User: A loop glutamate sits amid the site my nanobody faces on an RNA-binding S4 domain-containing protein from Actinomycetota.

The target: MTSEPVIEVPIHDDAIRLGQLLKLSGVVEDGAEARELIQTGRVSVDGEVETRRAHQVAPGSRVELPGVVLTVVHAGTES

The starting binder: QVQLVESGGGLVQPGRSLRLSCAASGYLVSVNTRAWYRQAPGKQRELVASISLYGGTKYADSVKGRFTISRDNGKNTVYLQMNSLKPEDTAVYYCNVKYSPYWGQGTQVTVSS

Folding the sequences together gives this model.
């Protein structure tokens, strides 16, 4: 049963490092907390546990953490 | 829309305690890092404490060991327990969703005999 909040995280590039995604989402205090969550196996990307903070995440991916789900979306750059 | 409402401020004597509350309502702020800032007359607004969803905290050096930030995620509320208050702690205290433009209106804390 999932009732966890879902946050859409817009990114300007084609991908973002997982550690930076967690920081950008506003749910962690800093990069050290992001690294701790990732390296201890608390974060899944598209259903698979990911322990590397430099793992690239693209728009369309679903990232799960304790208590929250992040969905990565493209911010849309029109120029 | 996001609304932040601070409460718990007041006038207290030095050495006493106060507990501030910040209740939030609106879209999806229950999981964001929350912060308390303060602004004393003639000074710039400064970070006092912040707390993440996972309990990670930061404190200004001037309040370490005296103030404690906590959160109740079920109530979407953050607290600032302020012990051993000093006249230098006199300020308007604001809560904030960190890295966002969402601020409360502030609550006055005055520490004076």
């Amino acid at each position: 049963m999932t009732s966890e909040p879902v946050i859409e995280v817009p990114i300007h590039d084609d991908a973002i490092r997982l550690g930076q995604l967690l920081k950008l989402s506003g749910v962690v205090e800093d990069g050290a907390e992001a690294r701790e969550l990732i390296q201890t196996g608390r974060v899944s990307v598209d259903g698979e546990v990911e322990t590397r903070r430099a793992h690239q995440v693209a728009p369309g991916s679903r990232v799960e953490l304790p208590g929250v789900v992040l969905t990565v979306v493209h911010a849309g750059t029109e120029s | 829309q996001v609304q932040l409402v601070e409460s718990g401020g007041g006038l207290v004597q030095p050495g006493r305690s106060l507990r501030l509350s910040c209740a939030a309502s609106g879209y999806l702020v229950s999981v964001n890092t929350r912060a308390w800032y303060r602004q004393a007359p003639g000074k710039q607004r400064e970070l006092v404490a912040s707390i993440s969803l996972y309990g990670g905290t930061k404190y200004a050096d001037s309040v370490k060991g005296r103030f404690t930030i906590s959160r109740d995620n079920g109530k979407n509320t953050v607290y600032l327990q302020m012990n051993s208050l000093k006249p230098e702690d006199t300020a308007v205290y604001y809560c904030n969703v960190k890295y966002s433009p969402y601020w409360g209106q502030g609550t006055q804390v005055t520490v004076s005999s």

How do they meet?

Model: All structures and binding effects here are computed, not measured, and may be mistaken. Numbering is sequential along each chain, with no antibody scheme.

That glutamate, target Glu29, takes a hydrogen bond from binder Ser50 and a salt bridge from binder Lys98. Binder Thr33 bonds to the loop's backbone, Lys58 pairs with target Asp30, and Tyr54 lies against a largely hydrophobic patch nearby. This design is our first reference.

User: How does the I51T mutant stack up against the reference?

Model: Roughly level, by prediction. Binder Ile51, in CDR2, only grazes target Glu29, and threonine does the same, so the added hydroxyl seems to gain nothing. The reference stays.

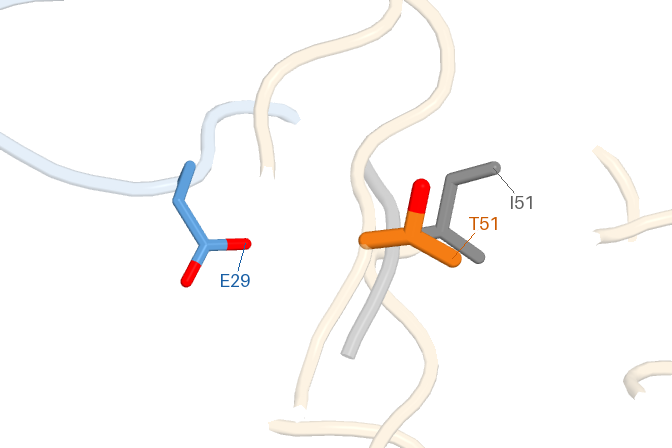
I51T beside target Glu29, with the old side chain gray, the new one orange and the target blue. Here and below, any dashes link polar atoms that lie close in one sampled model; the discussion ignores those that don't recur across predictions.

User: Are T33Y, S50D and K58N together enhancing, neutral or detrimental for affinity?

Model: Strongly detrimental, as modelled. In the reference, binder Thr33 bonds to the backbone of target Gly26 and Val28, Ser50 to target Glu29, and Lys58 to target Asp30. The mutant has no reliable pose. Adding an acid and removing a base beside an acidic loop plausibly hurts, but no single swap can be blamed.

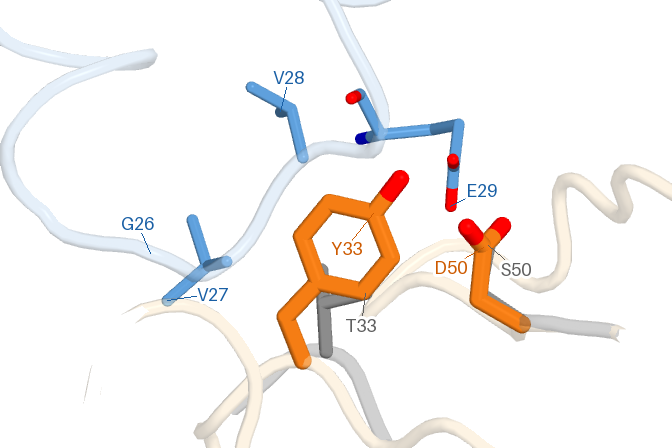
T33Y and S50D laid onto the reference pose, near target Gly26 through Glu29.

User: Were the binder to carry V31I, Y54L and G56N, how would it fare?

Model: Likely far worse than the reference. Binder Val31 only skims the target, but Tyr54 lies against target Val27, Val28, Glu33, Leu37 and Pro66, and the Gly56 backbone bonds to target Glu33. Leucine may cover that patch poorly, though with combined swaps and an uncertain pose this is conjecture.

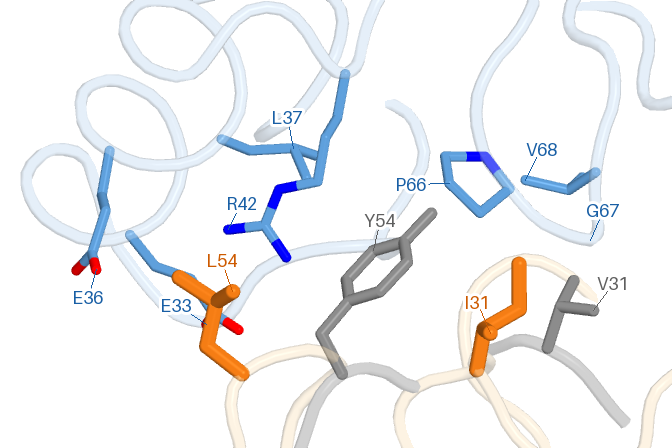
Y54L and V31I with target residues including Leu37, Pro66 and Val68.

User: What would you anticipate from T33Y alone?

Model: A predicted decline, though milder than with S50D and K58N added. Binder Thr33, in CDR1, sits close against the target's backbone at Gly26 and Val28. The mutant cannot be placed with confidence, but a tyrosine ring is probably too bulky there.

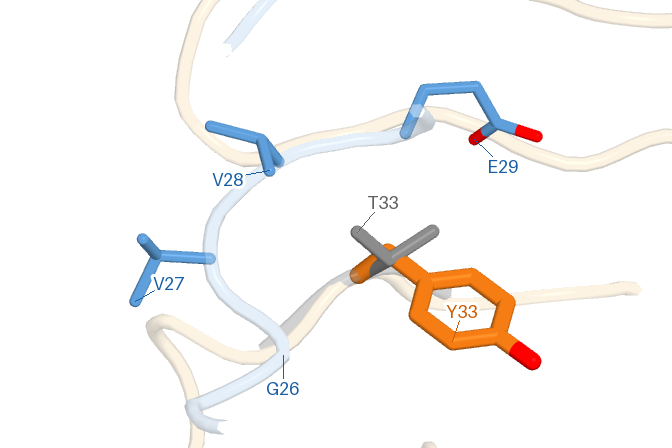
T33Y beside target Gly26, Val27, Val28 and Glu29.

User: If the reference acquires T33V, which way does binding move?

Model: Upward, the prediction says. Valine has threonine's shape with a methyl replacing the hydroxyl. It keeps the backbone-to-backbone bond with target Gly26 and trades the side-chain hydrogen bonds for packing against target Val28 and Glu29.

Binder Lys98 now bonds to the backbone of those same residues, and binder Tyr99 to that of target Lys23, while binder Ser52 and Tyr54 lose some packing. A compact nonpolar group seems to seat the loop better. This mutant becomes the reference.

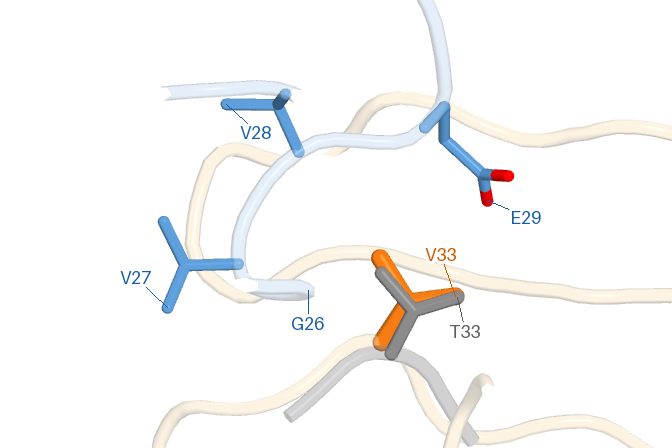
T33V against the target loop from Gly26 to Glu29.

User: Is the interaction likely to be reinforced by K98R?

Model: No, it is predicted to be badly undermined. Binder Lys98, in CDR3, rests on target Gly26 and bonds to the backbone of Val28 and Glu29. Arginine keeps the charge but yields no dependable pose, suggesting that its broad, flat tip cannot fit where lysine's small amine does.

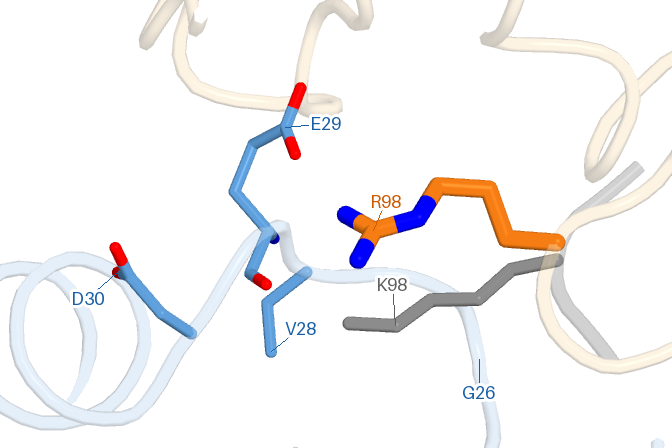
K98R laid onto the reference pose, near target Gly26, Val28 and Glu29.

User: How does Y99H compare with the reference?

Model: About level in predicted binding. Binder Tyr99 bonds to the backbone of target Lys23 and touches Gly26, whereas histidine bonds to the backbone of target Leu24. One attachment apparently substitutes for another, and the swap is not kept.

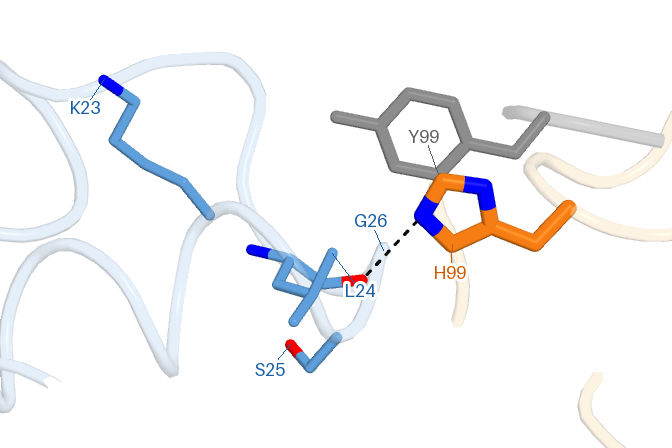
Y99H beside target Lys23 through Gly26.

User: How would you classify G55A, K58R and K98L together?

Model: As severely detrimental to predicted affinity. Binder Gly55 hardly reaches target Glu33, but Lys58 pairs with target Asp30 and Lys98 bonds to the loop's backbone. Leucine's side chain cannot donate such bonds. That is a plausible cause, although the pose is unresolved and the other swaps may contribute.

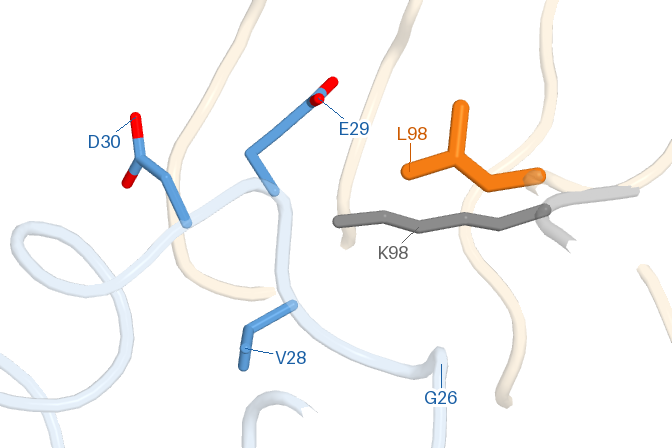
K98L laid onto the reference pose, near target Val28, Glu29 and Asp30.

User: How would a binder with V33T, Y54L and K58Y fare?

Model: Likely much worse than the reference. These swaps restore the less favored threonine, remove the aromatic ring beside target Leu37 and Pro66, and take away the charge facing target Asp30. Each could cost something, but no trustworthy pose shows how.

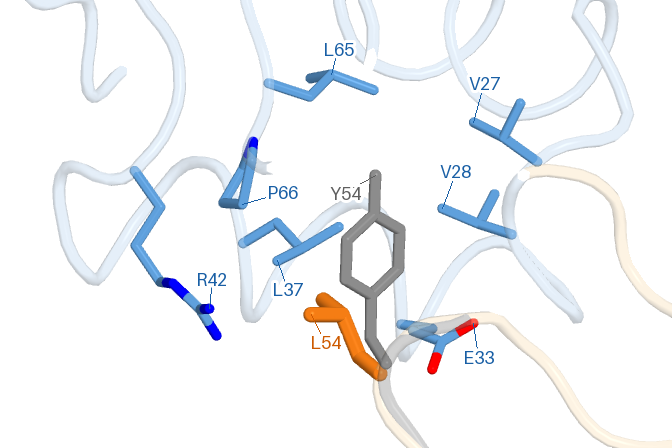
Y54L laid onto the reference pose, near target Val28, Leu37 and Pro66.

User: What do you expect from N32K, I51T and Y99H together?

Model: An improvement in computed binding. Binder Lys32, in CDR1, keeps asparagine's contact with target Gly26 and also reaches Ile7, perhaps through its longer hydrocarbon stem. Binder Thr51 retains a backbone bond to target Glu29, His99 bonds to and leans on target Leu24, and Tyr54 regains target Val27.

I51T and Y99H each look neutral alone, which points toward N32K, but that swap is never isolated. All three enter the reference.

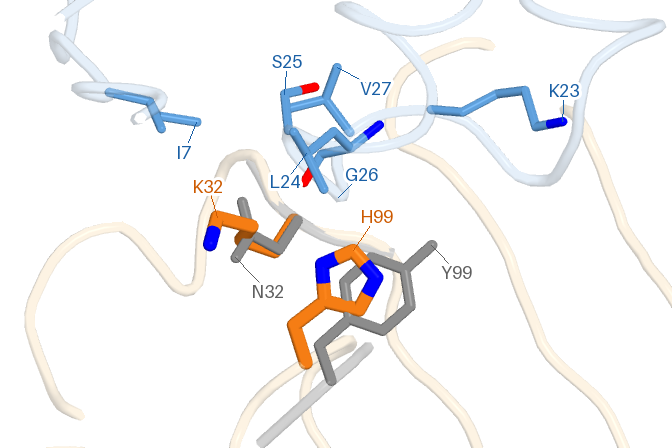
N32K and Y99H with target residues including Ile7, Leu24 and Gly26.

User: Which direction would binding take with Y54T?

Model: Sharply downward, by prediction. Binder Tyr54, in CDR2, covers target Val27, Val28, Leu37, Leu65 and Pro66, and bonds to the Pro66 backbone. Threonine keeps only Leu37. It adds a hydrogen bond to target Glu33, but binder Gly56 loses its own. New packing by binder Val31 and Leu53 apparently cannot make up for the uncovered hydrophobic patch.

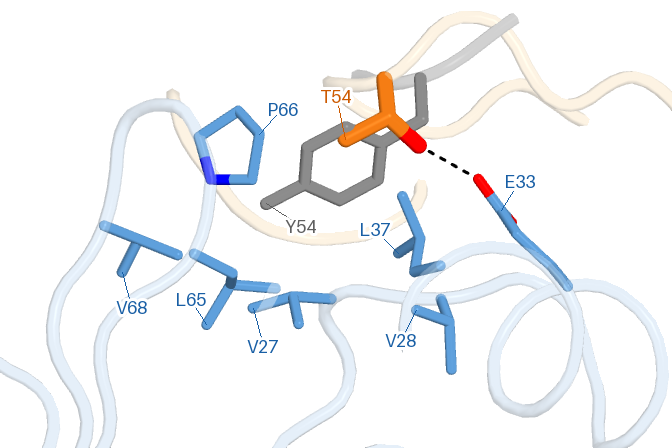
Y54T among target Val27, Glu33, Leu37, Leu65 and Pro66.

User: Would V33R, S52Y and K58Y reinforce the interaction?

Model: No, they are expected to weaken it greatly. Binder Val33 and Ser52 are small residues pressed close to target Glu29, and binder Lys58 supplies the salt bridge to target Asp30. Crowding and the lost bridge are reasonable suspects, though no convincing pose emerges to separate them.

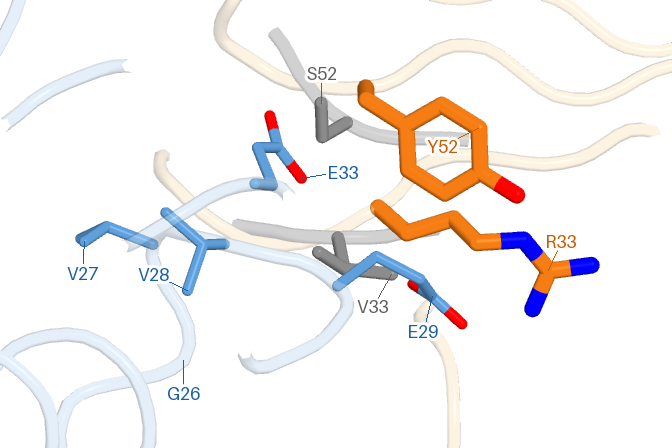
S52Y and V33R near target Gly26, Glu29 and Glu33.

User: Where does Y27M stand against the reference?

Model: Roughly even, as modelled. Binder Tyr27, in CDR1, just brushes target Val6, and methionine makes no lasting contact, so little seems to be at stake. The reference keeps tyrosine.

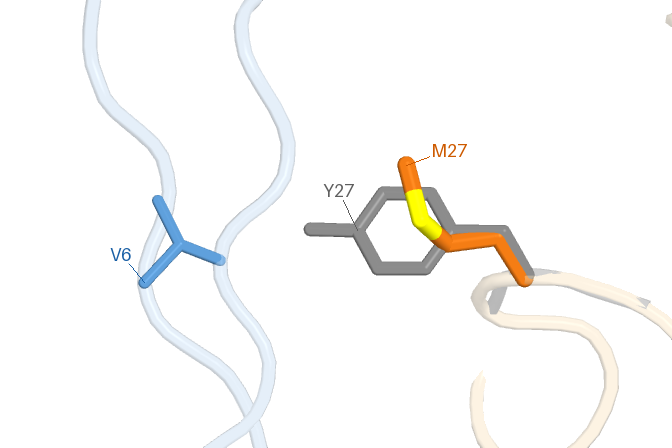
Y27M near target Val6.

User: Is the combination of L28G, T51I and H99G enhancing, neutral or detrimental?

Model: Neutral for predicted affinity, so the reference stands. The glycines give up binder Leu28's packing on target Ile7 and His99's hold on target Leu24, and binder Tyr54 loses target Val27. Binder Ile51 keeps the backbone bond to target Glu29. The contacts do not explain why these losses cost so little.

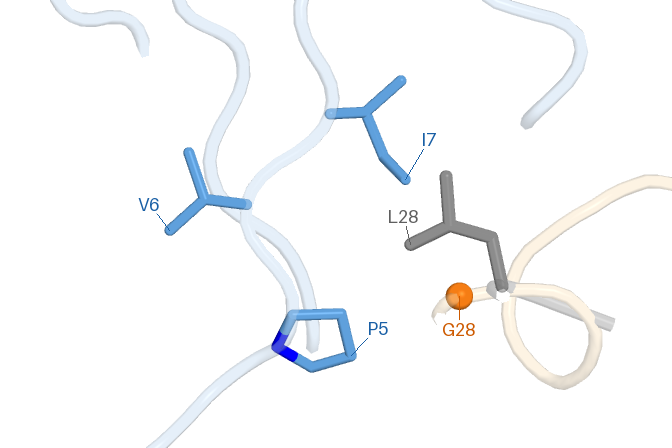
L28G beside target Pro5, Val6 and Ile7.

User: How would the binder do with Y54Q?

Model: Likely far worse than the reference. Glutamine still touches target Leu37 and Pro66 and bonds to the Pro66 backbone, while binder Leu53 picks up target Gly67. However, tyrosine's contacts with target Val27, Val28 and Leu65 are gone. The hydrogen bond appears insufficient without broad nonpolar coverage.

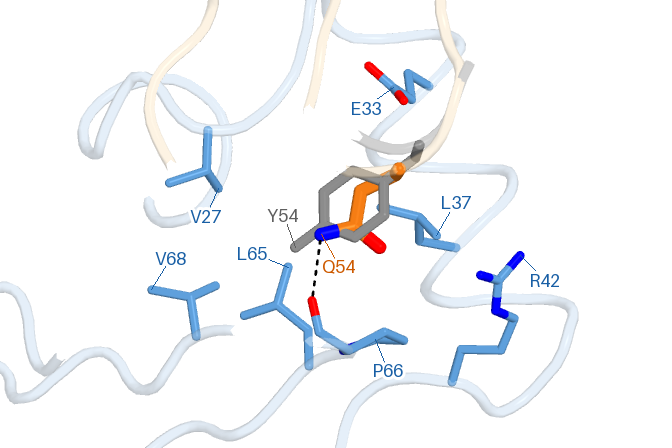
Y54Q among target Val27, Leu37, Leu65 and Pro66.

User: What outcome would you anticipate for S50T, G56F and K98P?

Model: A steep predicted decline. Binder Thr50 touches target Glu29 without serine's hydrogen bond. Binder Phe56 lies against target Glu33, Glu36 and Leu37 but loses glycine's backbone bond, and binder Pro98 scarcely reaches the loop that lysine holds.

Binder Thr51 and Ser52 also lose their backbone bonds to target Glu29. The added packing seems a poor trade for this polar network, though the swaps cannot be judged separately.

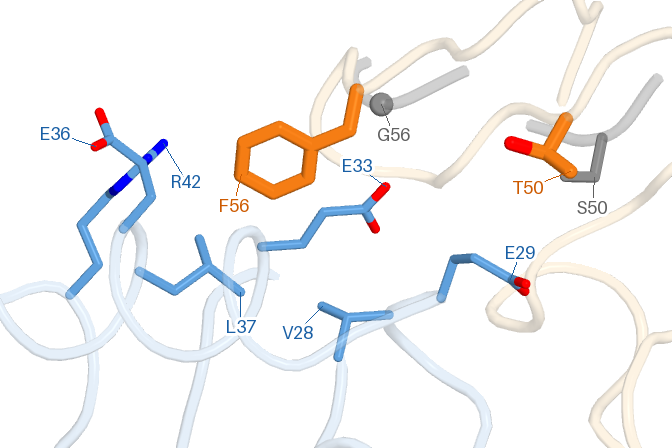
G56F and S50T with target Glu29, Glu33, Glu36 and Leu37.

User: If the reference takes on Y27Q, L28F and Y54W, where does binding go?

Model: Upward, according to the prediction. Binder Phe28 spreads over target Pro5, Val6 and Ile7, where leucine meets only Ile7. Binder Trp54 keeps most of tyrosine's patch and the bond to target Pro66, exchanging target Val28 for Val68. Binder Gln27 has no stable contact, and Lys98 loses its bond to target Val28.

Larger aromatic faces plausibly suit both nonpolar surfaces, but neither swap earns the credit alone. This mutant becomes the reference.

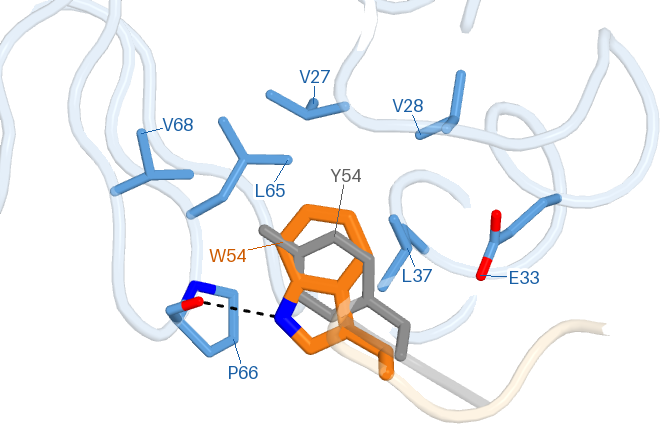
Y54W among target Val27, Leu37, Leu65, Pro66 and Val68.

User: Is S52R likely to strengthen the interaction?

Model: No, a large loss is predicted. Binder Ser52 bonds to target Glu29 through its backbone and to target Glu33 through its hydroxyl. Arginine might seem to suit those acids, yet the mutant has no credible pose. The space is probably too tight for it.

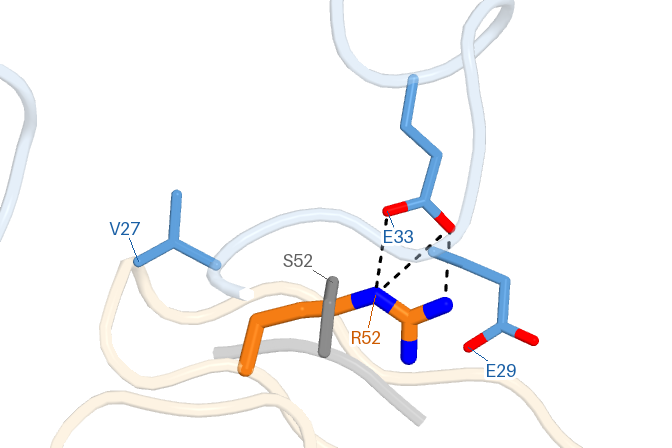
S52R near target Val27, Glu29 and Glu33.

User: Which design comes out best, and what does this target want?

Model: The best carries Y27Q, L28F, N32K, T33V, I51T, Y54W and Y99H. It is predicted to bind far better than the start, with a confidently modelled interface.

Its sequence: QVQLVESGGGLVQPGRSLRLSCAASGQFVSVKVRAWYRQAPGKQRELVASTSLWGGTKYADSVKGRFTISRDNGKNTVYLQMNSLKPEDTAVYYCNVKHSPYWGQGTQVTVSS

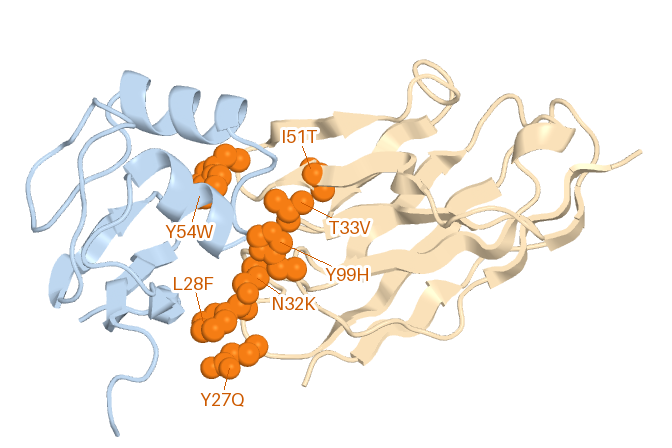
The whole final complex, with the target pale blue, the binder pale orange and side chains that differ from the start as orange spheres.

The predictions favor a close fit to the target loop from Gly26 to Asp30. On the binder, that means compact, nonpolar Val33 and lysine specifically at 98. They also favor keeping the small hydroxyls of binder Ser50 and Ser52 for target Glu29 and Glu33, and binder Lys58 for target Asp30, although positions 50 and 58 change only alongside others.

Beside the loop, they favor a large aromatic at binder position 54, covering target Val27, Leu37, Leu65 and Pro66 while donating a hydrogen bond to the backbone. Binder Phe28 and Lys32 belong to improved combinations, whereas positions 27, 51 and 99 appear tolerant.

They disfavor bulky side chains at binder positions 33 and 52, losing the ring at 54, and arginine at 52 or 98, however attractive its charge looks beside this acidic site.